# Side-chain replacements in a minibinder for a Niallia PRD domain

The surface this binder covers is built mostly from helices, with short stretches of loop alongside. It offers a mixture of leucines, aromatic rings, small polar groups and charged side chains. It belongs to a PRD domain-containing protein from Niallia, and the sequence used here may be a single domain of that protein.

Target sequence: MSETAIPFLSIISTFSNNKIYNREIQKDLIQLIPALEDYINVKLTSRKLVCKSFISHLTRLLERIYVNELIQGEQHCIDAGARIAFHKHHKNLQTIFHNIFPDKNLELTSYEIYLLVLYILRLKKELA

The starting minibinder, 77 residues long: SRRRRRARRLAEALARFLARKHGLDEASTPAAMLIDLVEDDEDGRFFYLVYNRARRVVPSEEDIREFARRLRRLRRS

All structures and changes in binding described here are computed, not measured. Each mutant is made from the best design so far, called the parent sequence, and compared with it.

## R45→V

Replacing R45 in the binder's third helix with valine is expected to reduce affinity. The arginine lies against target F15 and forms a salt bridge with target E63. Valine has neither the reach nor the charge to do the same, which may explain the loss, although the mutant cannot be placed reliably on the target.

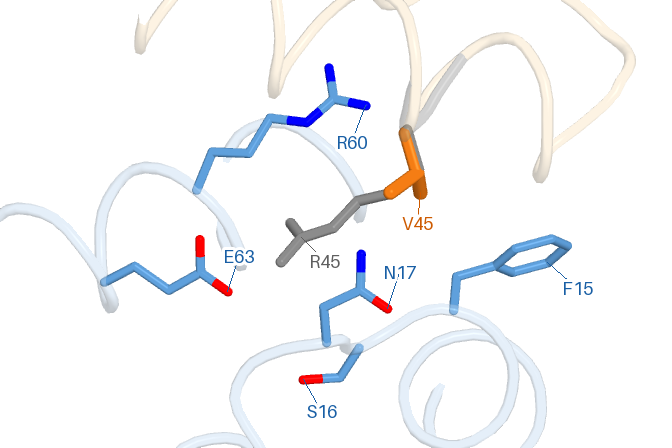
R45→V laid onto the parent's pose, with the old side chain gray, the new one orange, and target residues including F15 and E63 blue. Here and below, any dashes link polar atoms that lie close in one sampled model; the text goes by what most predictions agree on, which may be fewer bonds.

## D36→L, G44→P and L49→Y

Together, the binder replacements D36→L, G44→P and L49→Y come out behind in the prediction. D36, in the second helix, pairs with target R60 and hydrogen-bonds to target Y119, neither of which a leucine side chain can do. In the third helix, G44 only grazes target R60, and binder L49 has no consistent contact. Proline could also distort that helix, but the mutant's position is uncertain and the blame cannot be divided.

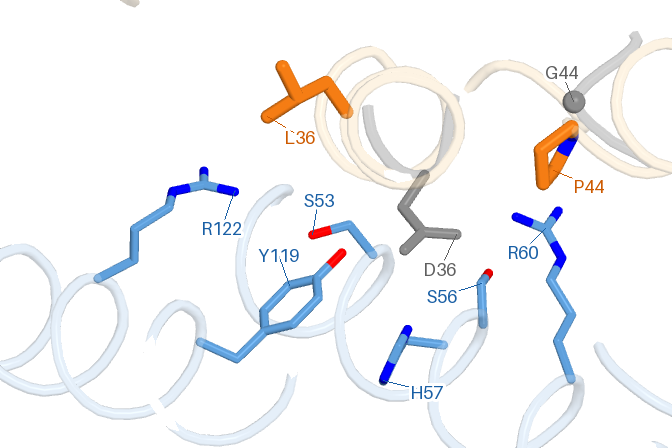
D36→L and G44→P on the parent's pose, with target residues including H57, R60 and Y119.

## A32→E, F46→W and L49→Q

Combining A32→E, F46→W and L49→Q in the binder gives a predicted gain. A32, in the second helix, has no regular partner, whereas glutamate hydrogen-bonds to target Y111 and rests against both that ring and target L115. In the third helix, position 46 makes no lasting contact before or after, and Q49 just brushes target N17.

The binder also shifts: D36 gains a hydrogen bond to target S56, Y48 meets target N17, and R45 loses its salt bridge. E32 is a plausible contributor, but its effect is not isolated. All three replacements enter the parent sequence.

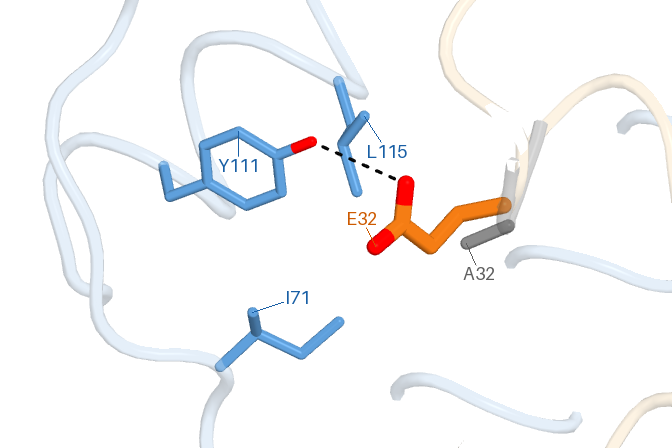
A32→E with target I71, Y111 and L115.

## H22→K

The modelled interaction gets much weaker with H22→K. This histidine in the binder's first helix only skims target L49, and the lysine mutant has no dependable placement. So slight a contact does not explain so large a loss.

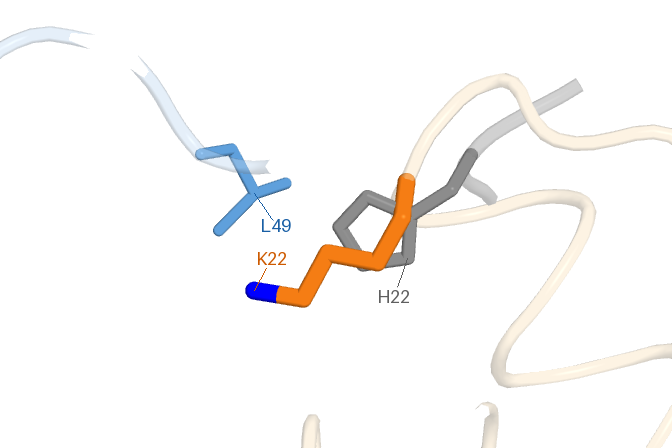
H22→K with target L49.

## L37→A

Shortening binder L37 to alanine is expected to enhance affinity. The leucine, in the second helix, sits against target L49. Alanine makes only glancing contact with target L49 and S53, and neighbouring D36 loses its hydrogen bond to target S56. The contacts offer no clear reason for a gain, though less bulk may let the helix settle more comfortably. A37 is carried forward.

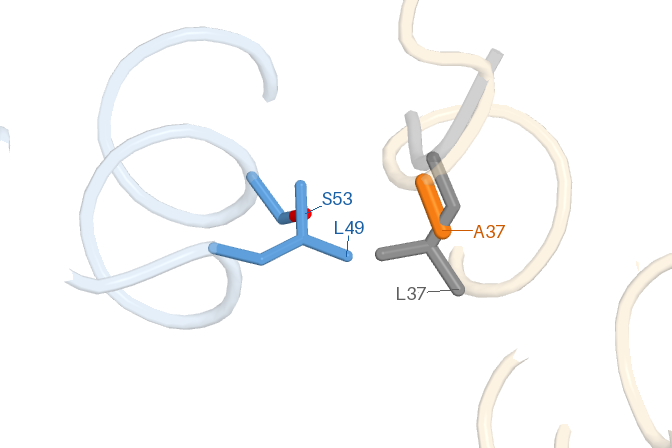
L37→A with target L49 and S53.

## P30→I

P30→I brings a large predicted loss. From the loop before the binder's second helix, the proline nestles against target Y114, L115 and L118. Isoleucine is also hydrophobic, yet no reliable bound arrangement emerges. Proline's compact ring, or the restraint it puts on the backbone, may matter more than greasiness alone.

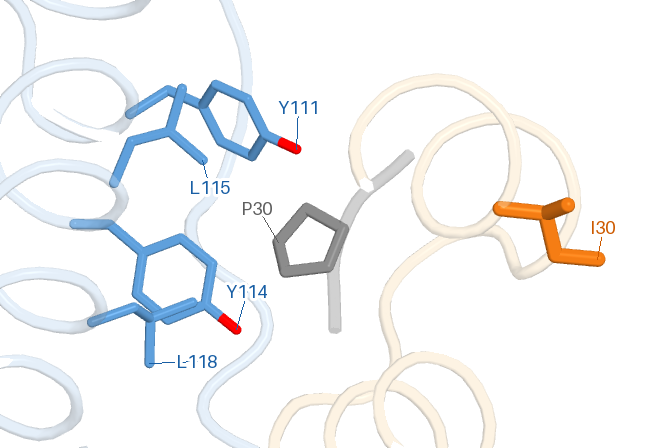
P30→I on the parent's pose, with target Y111, Y114, L115 and L118.

## H22→I, M33→W and N52→K

The mutant carrying H22→I, M33→W and N52→K falls far behind in the prediction. In the parent sequence, H22 contacts target L49, M33 in the second helix lies against target L118 and Y119, and N52 in the third has no stable partner. A rigid tryptophan might not fit where flexible methionine does, but with three changes and an unresolved binding position, that remains a guess.

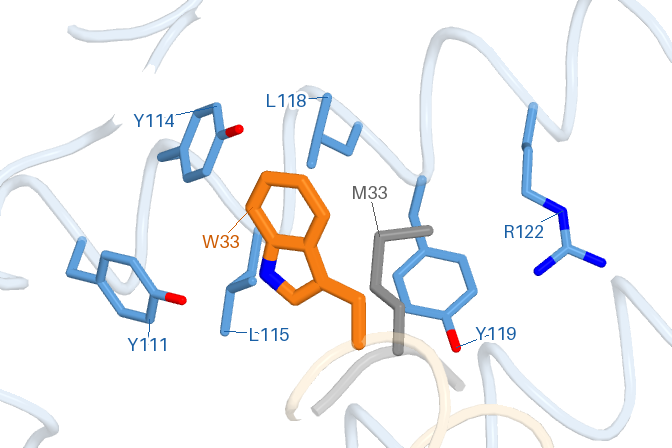
M33→W on the parent's pose, with target residues including L118, Y119 and R122.

## D41→I

Putting isoleucine in place of D41, in the binder's third helix, is expected to hurt. Aspartate touches target T14, while isoleucine spreads across T14, F15 and S16. The binder also gains backbone hydrogen bonds at I35 and D36, and R45 regains its salt bridge with target E63.

In exchange, D36 loses its salt bridge with target R60, and R45 and Y48 lose hydrogen bonds to target S16 and R64, respectively. The links given up may be worth more than those added.

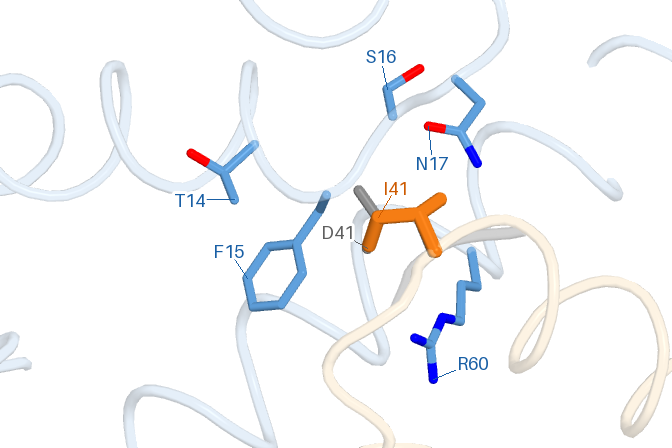
D41→I with the old binder laid onto the new pose, showing target T14, F15, S16, N17 and R60.

## R55→F

With R55→F in the binder's third helix, the modelled interaction gets weaker. Arginine leans on target I71, but phenylalanine finds no lasting contact, even though a ring might seem a natural partner for isoleucine. The binder moves and E32 loses its packing against target Y111 and L115, so the cost may arise away from the replacement itself.

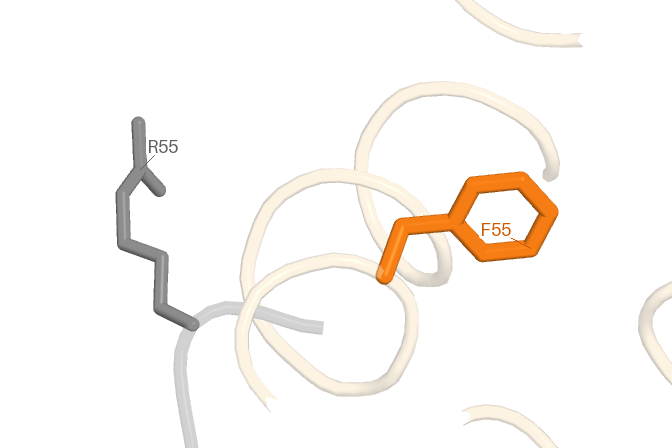
R55→F with the old binder laid onto the new pose and no target residue near enough to draw.

## D36→L

On its own, D36→L is expected to reduce affinity sharply. By now this binder aspartate fits against target S53, H57 and Y119, with a backbone hydrogen bond to S53, hydrogen bonds to H57 and Y119, and the salt bridge to R60. Leucine has a similar branched shape but no carboxylate, and the mutant yields no convincing complex. The likely lesson is that this polar site needs a charged hydrogen-bond acceptor.

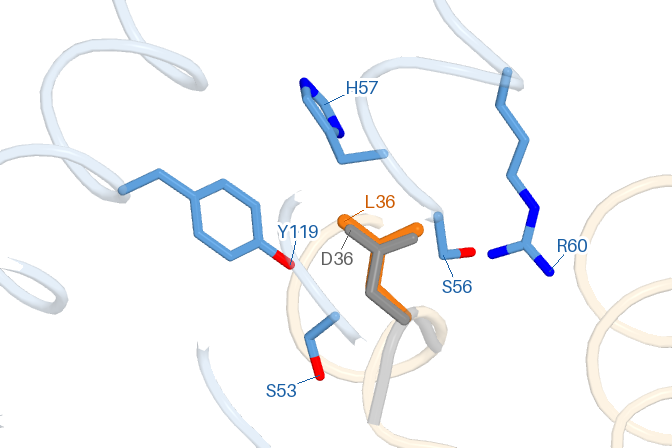
D36→L on the parent's pose, with target S53, S56, H57, R60 and Y119.

## R55→Q

R55→Q leaves predicted binding about the same, and the parent sequence keeps its arginine. Glutamine gives up the contact with target I71, and binder R45 loses its hydrogen bond to the backbone of target S16. The I71 contact thus appears dispensable, which suggests that phenylalanine's trouble lies elsewhere, perhaps in the accompanying shift.

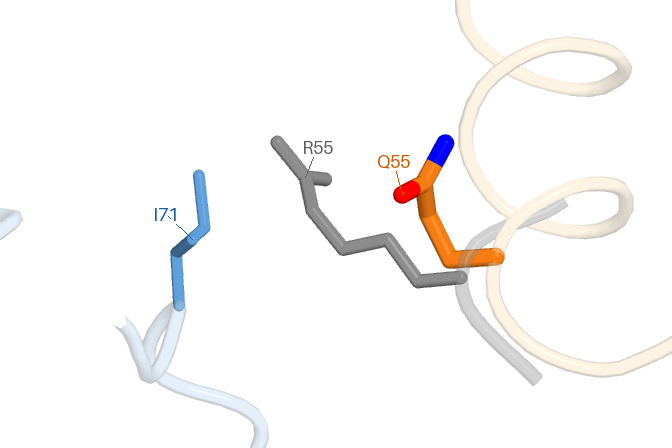
R55→Q with target I71.

## S28→R

A large predicted loss follows from S28→R. The serine sits in the binder loop that holds P30, just within reach of target I78 and L118. A long, charged side chain may be hard to accommodate near those hydrophobic residues, or may disturb the loop. The mutant's placement is too uncertain to tell.

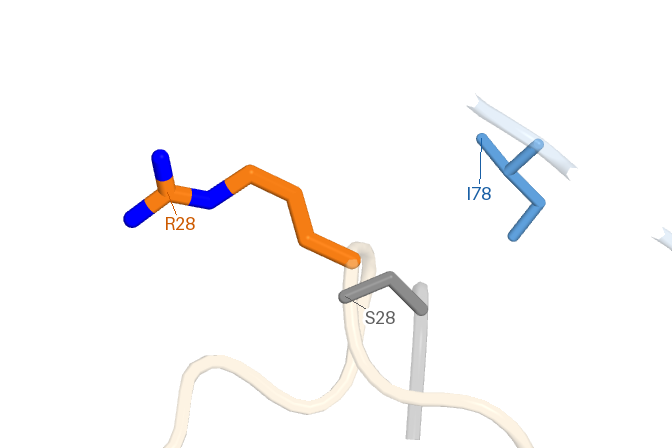
S28→R on the parent's pose, with target I78.

## P30→F, E32→R and R45→E

Making P30→F, E32→R and R45→E at once is expected to hurt badly. The binder loses the proline that fits against target Y114, L115 and L118. It also reverses the charges of E32, which bonds to target Y111, and R45, which bonds to the backbone of target T14 and S16. Any of these could be costly, and there is no trustworthy model of the new contacts.

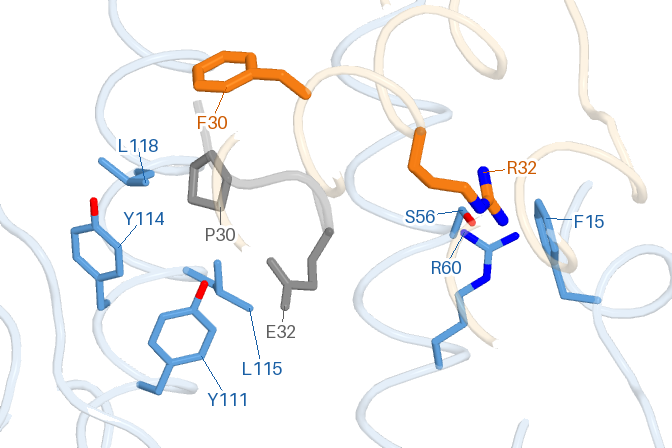
P30→F and E32→R on the parent's pose, with target residues including Y111, Y114, L115 and L118.

## N52→H

N52→H comes out far ahead in the prediction. Asparagine at this position in the binder's third helix has no steady partner, whereas histidine lies against target R64 and hydrogen-bonds to target E69. Its ring offers both a flat face and polar nitrogens, which probably suits this pair. Meanwhile, binder R45 trades its bond to target S16 for contact with F15. H52 joins the parent sequence.

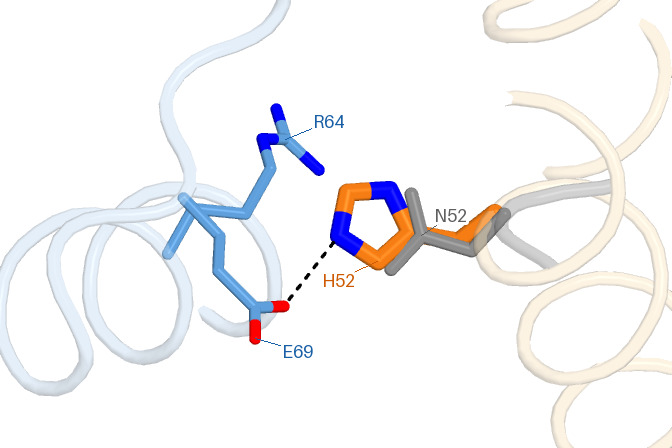
N52→H with target R64 and E69.

## A37→D

The prediction is essentially level for A37→D, so alanine stays. Where binder A37 scarcely reaches target S53, aspartate hydrogen-bonds to it and forms a salt bridge with target R122. Binder M33 and D36 also gain contacts, while G44 loses a backbone hydrogen bond to target R60. That loss, and the cost of stripping water from a carboxylate, may cancel the additions.

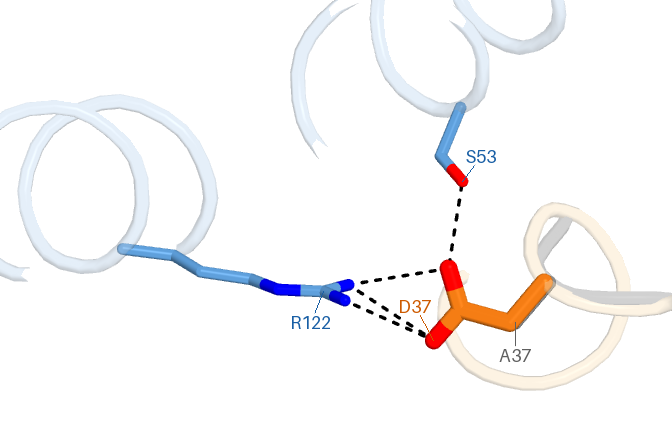
A37→D with target S53 and R122.

## E39→F

E39→F makes the modelled interaction far weaker. Glutamate, in the loop between the binder's second and third helices, hardly meets target L49, while phenylalanine contacts target F15, L49, K52, S53 and S56. However, binder D36 loses its packing and backbone bond with target S53, bonding to S56 instead, and E32 comes away from target L115. The ring may win its contacts by dislodging more useful ones.

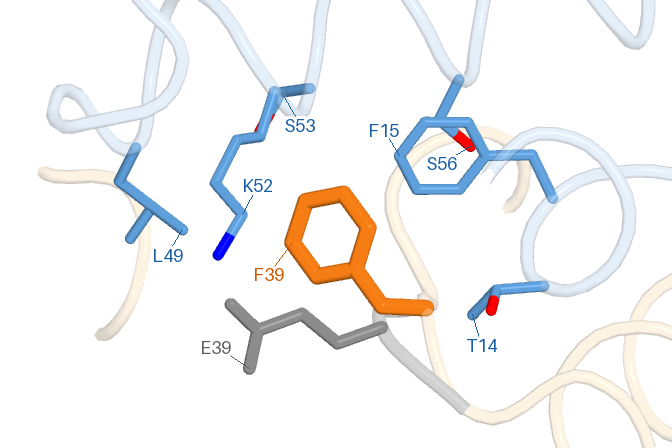
E39→F with the old binder laid onto the new pose, showing target T14, F15, L49, K52, S53 and S56.

## What this target wants from a binder

The best design carries A32→E, L37→A, F46→W, L49→Q and N52→H. It is far ahead of the start in the prediction, and its interface is modelled with confidence.

Final sequence: SRRRRRARRLAEALARFLARKHGLDEASTPAEMLIDAVEDDEDGRWFYQVYHRARRVVPSEEDIREFARRLRRLRRS

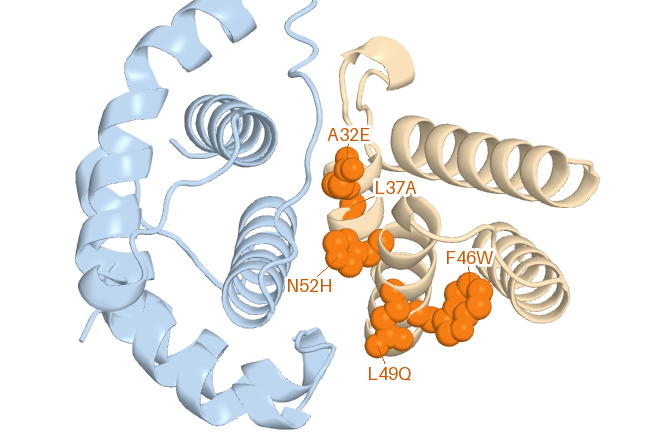
The final complex, with the target pale blue, the binder pale orange, and side chains that differ from the start as orange spheres.

The predictions favor an aspartate at binder position 36, where it can engage target H57, R60 and Y119 together. Against the hydrophobic patch around target L115 and L118, they favor proline at 30. Methionine at 33 and glutamate at 32, which reaches target Y111, complete that side, though both positions are varied only alongside others. At 37, the smaller alanine or aspartate fares better than leucine.

Along the binder's third helix, the clearest preference is histidine at 52, facing target R64 and E69. Arginine at 45 and tyrosine at 48 each combine packing with hydrogen bonding, while position 55 accepts either arginine or glutamine.

The predictions disfavor long, positive side chains at binder positions 22 and 28, and the hydrophobic replacements tried at 36, 39, 41, 45 and 55. On this surface, extra packing is not expected to help when it comes at the expense of the polar network around binder D36.